The target was the cell division protein ZapA from Bacillota.

Target sequence: MAVNRVTLTINSRQYTVVAEESKEYIEKLCNHINDKVEKVRKGGQNILGERPVVLAALNICDEYFKLNEQYKKMEEELETYRLQLSRLQNVPNIPSGQVTIEESAMRDEITSAKDSLNSANKRIEFLEGQVKNLEGRLRGQQNNNKGRKS

Starting binder sequence: SNPNETGAARRERLRRALIALLQGLLARLEGVIRSPDVASPAMLAPLERLKRQIEALIRAIRRV

The predicted pose of the binder on its target:
């Protein structure tokens, strides 16, 4: 299992990321974050410090919630279509074992997709908590920096 | 509606309608997968799994 080491620059700070994902993917993450940071700076006033990163993180979280909502809608639509297939097979007697086997396999795959969605939701909740924690730390850090300029 | 529609013809009409709905869902899912907002493998994996399930369902419907 190969790990990749990538040095990223986000909001003028460097980070080293070590992950199993490709360098190309990790750099895509960095570009995505920096694009969001830039949009925050352009869309608001020239916000300094860590605040643009926190706002960018909130925007990314919002986009992830919207993606998750789209996924849930697609899963619900798929379940509806699975039921319509079941009705299609049941209106006439359908003796084909192949159709029954494929229907059973599709039900198993839909169940697996539901499990994957639940895992994605847990990851969203984790990231959401990290965003809220970062926002709270940034507000406290800004207050501490203002009161404790050493 | 067609009063001469046989059970086989009705099944064919319903089958094609369901395939069209699934193809529309697949297209929307592929748009989501290609979105710049989808950045991590953890986000992509369940989407690609759902894509395979949609494709499998289309294949199953075509055999009805």
């Amino acid at each position: 299992m190969a790990v990749n080491r990538v040095t990223l620059t986000i909001n003028s700070r460097q980070y080293t990321v070590v992950a199993e994902e490709s360098k190309e993917y990790i750099e895509k993450l960095c570009n995505h974050i920096n694009d969001k940071v830039e949009k925050v700076r352009k869309g608001g006033q020239n916000i300094l410090g860590e605040r643009p990163v926190v706002l960018a993180a909130l925007n990314i979280c919002d986009e992830y919630f919207k993606l998750n909502e789209q996924y849930k809608k697609m899963e619900e639509e798929l379940e509806t279509y699975r039921l319509q297939l079941s009705r299609l097979q049941n209106v006439p007697n359908i003796p084909s074992g192949q159709v029954t086997i494929e229907e059973s396999a599709m039900r198993d795959e839909i169940t697996s997709a539901k499990d994957s969605l639940n895992s994605a939701n847990k990851r969203i909740e984790f990231l959401e908590g990290q965003v809220k924690n970062l926002e709270g730390r940034l507000r406290g850090q800004q207050n501490n920096n203002k009161g404790r300029k050493s | 509606s067609n009063p001469n529609e046989t059970g086989a013809a009705r099944r064919e009409r319903l089958r094609r309608a369901l395939i069209a709905l699934l193809q529309g869902l697949l297209a929307r899912l592929e748009g989501v997968i290609r979105s710049p907002d989808v950045a991590s493998p953890a986000m992509l994996a369940p989407l690609e799994r759902l894509k395979r399930q949609i494709e499998a369902l289309i294949r199953a419907i075509r055999r009805v």

All complexes described here were modeled, and the binding outcomes drawn from them were predictions, not measurements.

## Round 1: Leu29 to Val

Leu29, in the binder's first helix, was shortened to Val. The starting design had no reliable placement on ZapA, so the leucine had no assignable contacts. The mutation was computed to be favorable, and the variant became the reference, the design on which further mutations were made and judged. Val29 rested against target Met74, where a compact hydrophobic group may have let the helices approach more closely.

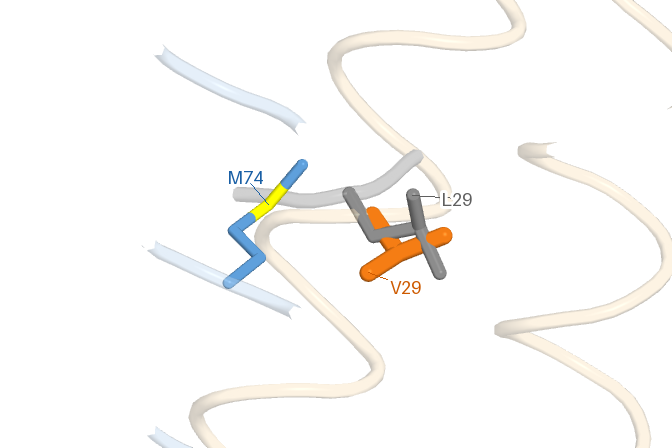
Binder Leu29 to Val beside target Met74, with the old side chain in gray, the new one in orange and the target residue in blue. Each close-up shows one of several predicted models, with close polar atoms joined by dashes; the description keeps to bonds found in a majority of the models.

## Round 2: Leu25 to Gln

Binder Leu25, nestled among target Met74, Glu77, Leu78 and Tyr81, was changed to Gln. This was computed to be strongly unfavorable. The binder no longer had a dependable position, probably because an amide gave up water in this largely nonpolar site without adequate hydrogen bonds in return.

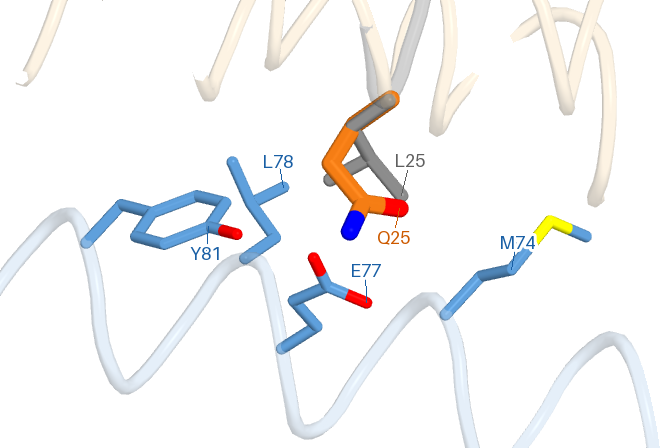
Binder Leu25 to Gln, overlaid on the earlier pose, with target Met74, Glu77, Leu78 and Tyr81.

## Round 3: Ala39 to Tyr

In the loop between the binder's helices, Ala39 grazed target Lys28 and His32. Its mutation to Tyr was computed to be neutral and was not kept. The binder shifted, bringing Tyr39 against target Leu67, while its Leu14, Leu47 and Leu50 met target Leu88, Tyr71 and Glu75, respectively. The large ring apparently exchanged one arrangement for another of similar merit.

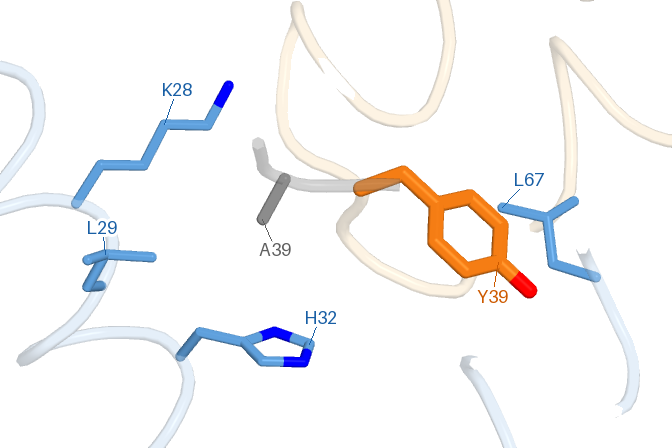
Binder Ala39 to Tyr with target Lys28, Leu29, His32 and Leu67.

## Round 4: Leu21 to Ile

Leu21 of the binder's first helix, which leaned on target Tyr81, was replaced by its isomer Ile. The exchange was computed to be highly unfavorable and left the complex poorly defined. Isoleucine branches next to the backbone, which may have crowded the approach to the tyrosine ring.

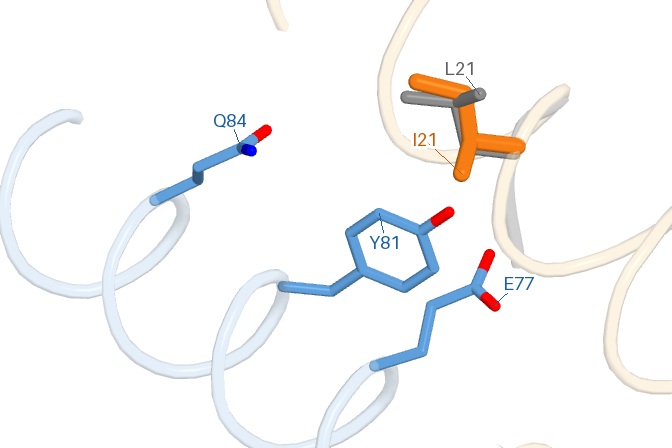
Binder Leu21 to Ile, overlaid on the earlier pose, with target Glu77, Tyr81 and Gln84.

## Round 5: Ile61 to Leu

Near the end of the binder's second helix, Ile61 lay against target Leu85. Mutating it to Leu was computed to be unfavorable. No trustworthy placement emerged, so contacts could not explain the loss, although the similar hydrophobicity of the isomers pointed to shape.

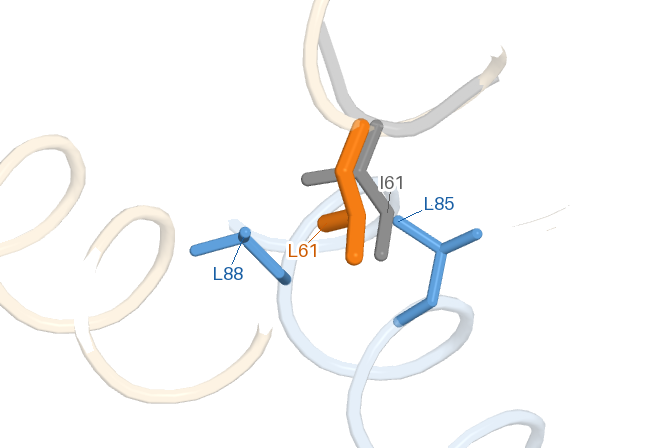
Binder Ile61 to Leu, overlaid on the earlier pose, with target Leu85 and Leu88.

## Round 6: Positions 14, 22, 37 and 46

The binder received Leu14 to Arg, Leu22 to Phe, Asp37 to His and Pro46 to Val. Leu14 had brushed target Leu88, while Leu22 and Pro46 had rested on target Tyr81 and Tyr71, respectively. Asp37 had formed a salt bridge with target Lys36, close to the like charge of target Glu63.

Together the mutations were computed to be strongly unfavorable, and the binding arrangement became uncertain. Altered packing at either tyrosine was a possible cause, but no single mutation could be blamed.

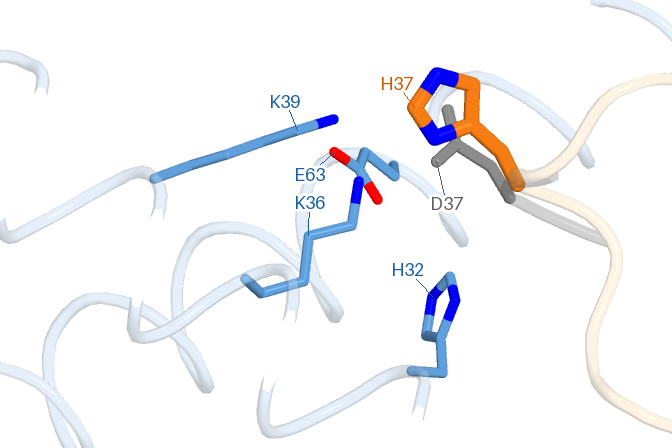
Binder Asp37 to His, overlaid on the earlier pose, with target His32, Lys36, Lys39 and Glu63.

## Round 7: Leu21 to Lys

Binder Leu21, in contact with target Tyr81, was this time mutated to Lys. Computed to be favorable, the variant became the reference. Lys21 kept the tyrosine contact, and binder Leu14, Val32 and Leu47 gained packing with target Leu88, Met74 and Tyr71, respectively. Unlike isoleucine, lysine is unbranched, and it plausibly laid its methylene groups along the ring while its charge stayed in water.

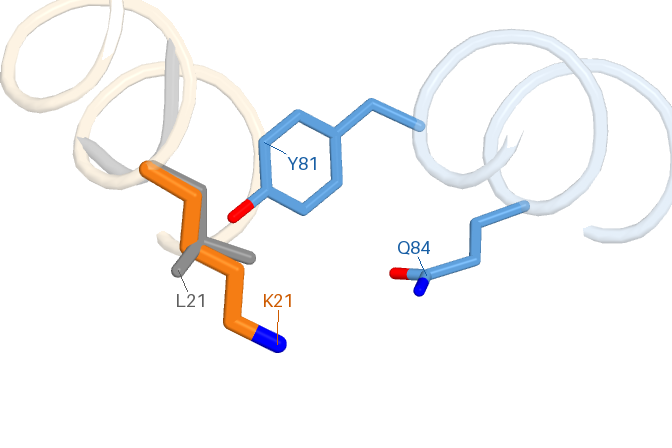
Binder Leu21 to Lys with target Tyr81 and Gln84, the old binder overlaid on the new pose.

## Round 8: Asp37 to Asn

Mutation to Asn removed the charge of binder Asp37, which had paired with target Lys36 while lying near target Glu63. The effect was computed to be negligible, and Asp stayed. Asn37 only skimmed target His32, Lys36 and Glu63, and binder Met43 lost its packing against target Tyr64. Removing an attraction and a repulsion together probably left the balance even.

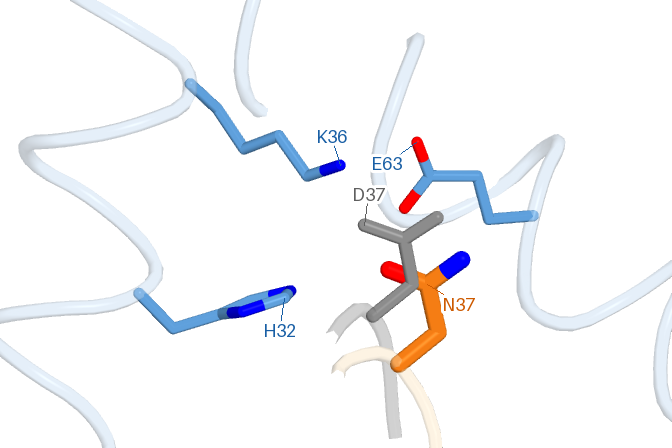
Binder Asp37 to Asn with target His32, Lys36 and Glu63.

## Round 9: Leu25 to His

Histidine replaced binder Leu25 amid target Met74, Glu77, Leu78 and Tyr81. The result was computed to be severely unfavorable, with no credible docking arrangement. Although aromatic, imidazole is polar and likely paid a burial cost similar to that of glutamine.

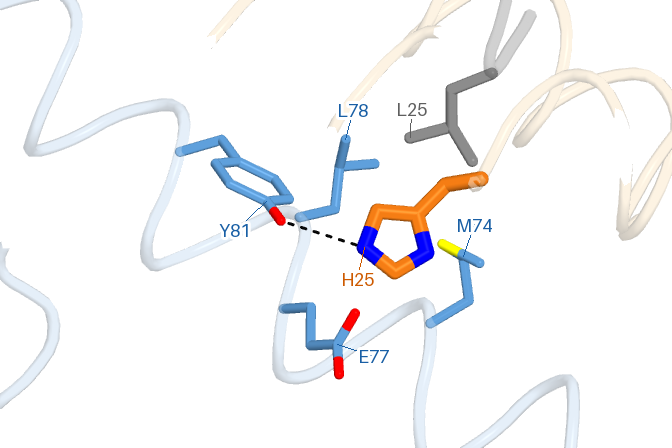
Binder Leu25 to His with target Met74, Glu77, Leu78 and Tyr81.

## Round 10: Val29 to Ser

Binder Val29, seated against target Met74, became Ser. The mutation was computed to be neither favorable nor unfavorable, and Val was retained. Serine scarcely reached the methionine; binder Leu57 gained target Tyr81, while binder Leu14 lost its packing with target Leu88. Taken with Round 1, this suggested that small size mattered more here than hydrophobicity.

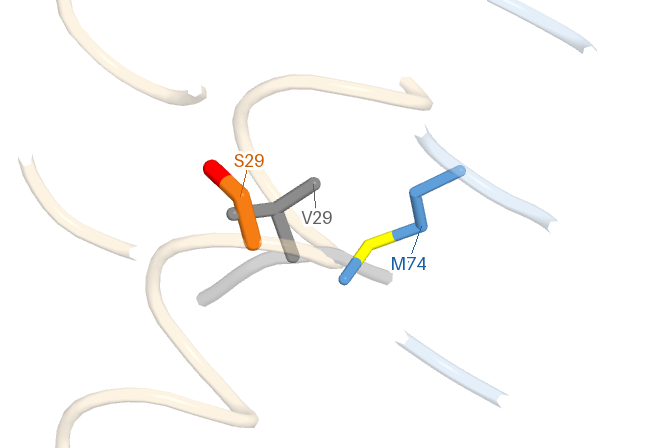
Binder Val29 to Ser beside target Met74.

## Round 11: Met43 to Gln

Early in the binder's second helix, Met43 touched target Tyr64 and Leu67. Glutamine in its place was computed to be neutral and was not adopted. Gln43 kept only the leucine contact, while binder Arg11 gained a hydrogen bond to the backbone of target Pro92. The methionine's tyrosine contact thus seemed dispensable.

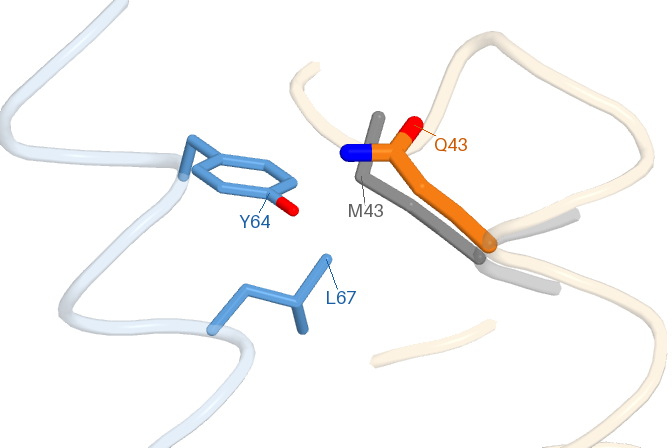
Binder Met43 to Gln with target Tyr64 and Leu67.

## Round 12: Leu25 to Arg

Binder Leu25, surrounded by target Met74, Glu77, Leu78 and Tyr81, was mutated to Arg. The change was computed to be strongly unfavorable, and the binder could not be placed reliably. Any attraction to target Glu77 was presumably outweighed by the cost of putting a charge among nonpolar groups.

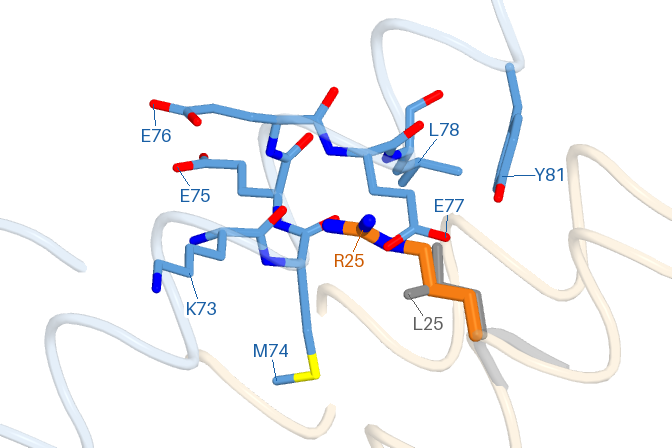
Binder Leu25 to Arg, overlaid on the earlier pose, with target residues including Met74, Glu77, Leu78 and Tyr81.

## Round 13: Leu57 to Met

Leu57 of the binder's second helix, which contacted target Arg82 and Leu85, became Met. This was computed to make little difference, so the reference stood. Met57 held both contacts and added target Tyr81, but binder Leu47 parted from target Tyr71, perhaps offsetting the gain.

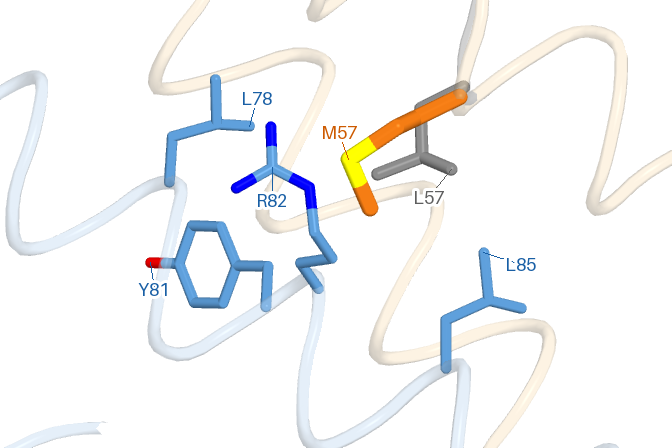
Binder Leu57 to Met with target Leu78, Tyr81, Arg82 and Leu85.

## Round 14: Ala39 to Leu

Binder Ala39, by now in only glancing contact with target Lys28, was enlarged to Leu. The mutation was computed to be favorable and entered the reference. Leu39 fitted against target Lys28, Leu29 and His32, and its backbone hydrogen-bonded to that lysine, although binder Met43 lost target Tyr64. Leucine appeared to fill a patch that alanine hardly reached and where tyrosine had not settled.

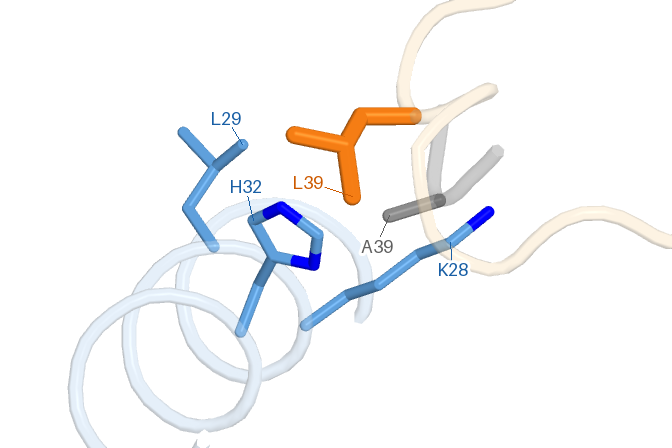
Binder Ala39 to Leu with target Lys28, Leu29 and His32.

## Round 15: Ser40 to Trp

The next residue in the binder's loop, Ser40, sat against target Tyr25. Its replacement by Trp was computed to be unfavorable. The binder moved, with Trp40 meeting target Ile60 and binder Met43 regaining target Tyr64. Binder Asp37 lost its packing with target Glu63, and the hydrogen bond from binder Leu39 to target Lys28 disappeared. The bulky indole probably unseated the loop.

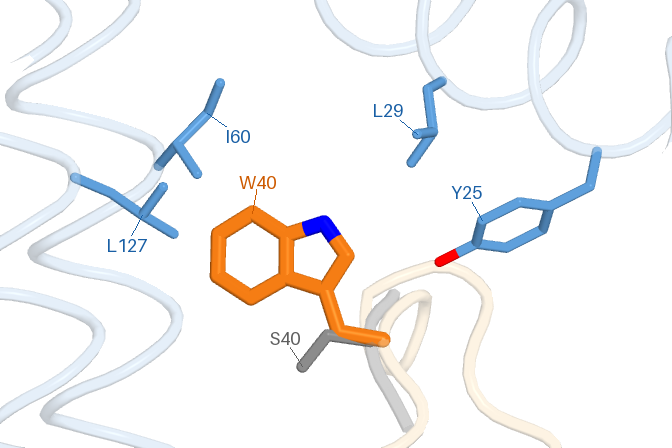
Binder Ser40 to Trp with target Tyr25, Leu29, Ile60 and Leu127, the old binder overlaid on the new pose.

## Round 16: Positions 25, 37, 60 and 61

This round combined Leu25 to Phe, Asp37 to Ala, Ala60 to Glu and Ile61 to Thr in the binder. Leu25 had contacted target Met74, Glu77, Leu78 and Tyr81, and Asp37 had bridged to target Lys36 while pressing on target Glu63. Ala60 had no consistent partner, and Ile61 had touched target Leu85.

The set was computed to be favorable, and all four mutations passed into the reference. Phe25 kept the leucine's partners, Ala37 touched target Glu63, and both Glu60 and Thr61 lay against target Leu85. Binder Val64 gained target Leu88 as binder Leu14 lost it, and binder Ile54 left target Leu78.

Phenylalanine may have filled the nonpolar site more fully, while alanine gave up both the salt bridge and the repulsion. Threonine preserved the branching near the backbone that leucine had lacked at position 61. The individual contributions, however, could not be separated.

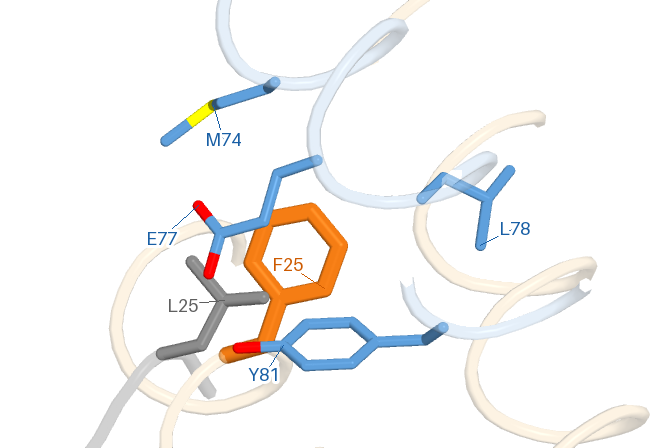
Binder Leu25 to Phe with target Met74, Glu77, Leu78 and Tyr81.

## Round 17: Positions 18, 32, 40 and 46

The binder mutations were Leu18 to Thr, Val32 to Asn, Ser40 to Phe and Pro46 to Met. Leu18 had spanned target Tyr81, Gln84 and Leu85, and the others had touched target Met74, Tyr25 and Tyr71, respectively.

This combination was computed to be highly unfavorable. Thr18 made only faint contact with target Tyr81, Gln84 and Leu88. Asn32 and Met46 kept their predecessors' partners, and Phe40 switched to target Tyr64. The backbone hydrogen bond of binder Leu39 moved from target Lys28 to Tyr25. Binder Pro41 and Met43 gained target Tyr25 and Asn68, respectively, while binder Thr61 lost target Leu85. Weaker hydrophobic packing and a rearranged loop could both have contributed.

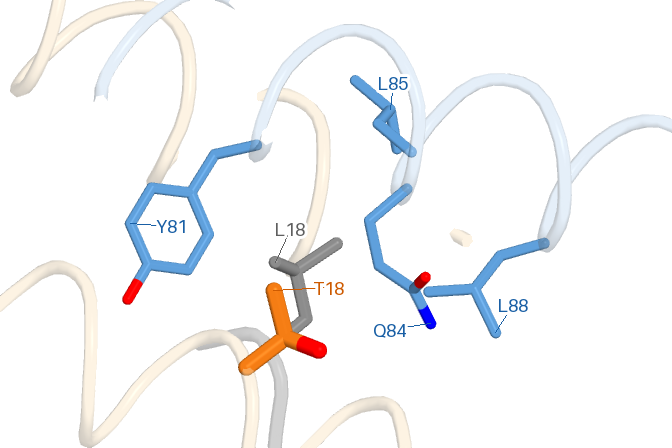
Binder Leu18 to Thr with target Tyr81, Gln84, Leu85 and Leu88.

## Round 18: Leu39 to Ser

Binder Leu39, lodged against target Lys28, Leu29 and His32 with a backbone hydrogen bond to the lysine, was changed to Ser. The mutation was computed to be strongly unfavorable. Ser39 hydrogen-bonded to target His32, but the leucine's interactions vanished, and binder Ala37 and Ser40 lost target Glu63 and Tyr25, respectively. A polar bond apparently could not replace the packing that had steadied the loop.

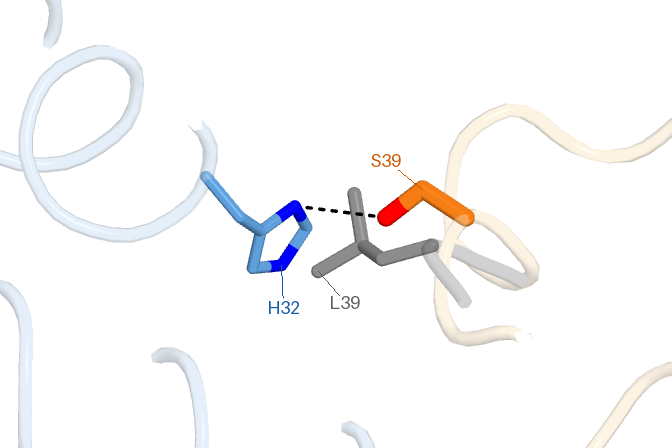
Binder Leu39 to Ser with target His32, the old binder overlaid on the new pose.

## What ZapA favored in a binder

The best design was the Round 16 reference, predicted to bind far better than the start and with a well-defined interface. It carried the substituted residues Lys21, Phe25, Val29, Ala37, Leu39, Glu60 and Thr61.

Final binder sequence: SNPNETGAARRERLRRALIAKLQGFLARVEGVIRSPAVLSPAMLAPLERLKRQIEALIRETRRV

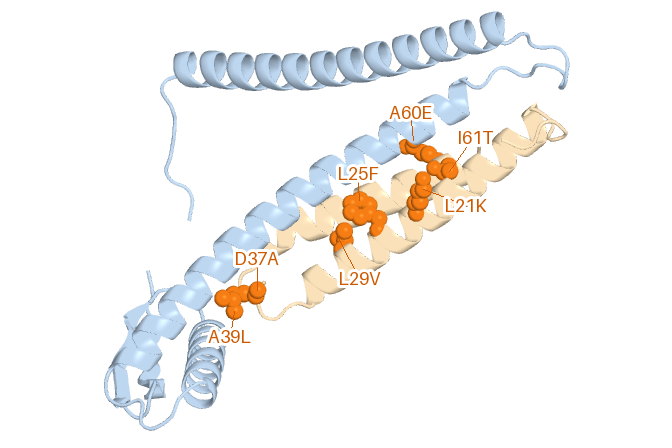
The final complex, with ZapA in pale blue, the binder in pale orange and side chains differing from the start as orange spheres.

The predictions favored a mostly nonpolar binder face along the target helix from Tyr71 to Leu88. At its center, binder position 25 called for Leu or, as tested alongside other mutations, Phe. Binder Leu18, Leu22 and the unbranched Lys21 gathered around target Tyr81. Compact valines at binder positions 29 and 32 met target Met74, and binder Arg28 added a salt bridge to target Glu77. The binder's second helix extended this surface through residues including Pro46, Leu50, Leu57 and Thr61.

In the binder's loop, the models preferred Leu39 against target Lys28, Leu29 and His32, with the small Ser40 beside target Tyr25. Binder positions 37, 43 and 57 tolerated the single substitutions tried. The predictions argued against polar or charged side chains at binder position 25, Ile at 21, Leu at 29 or 61, Ser at 39 and a bulky ring at 40.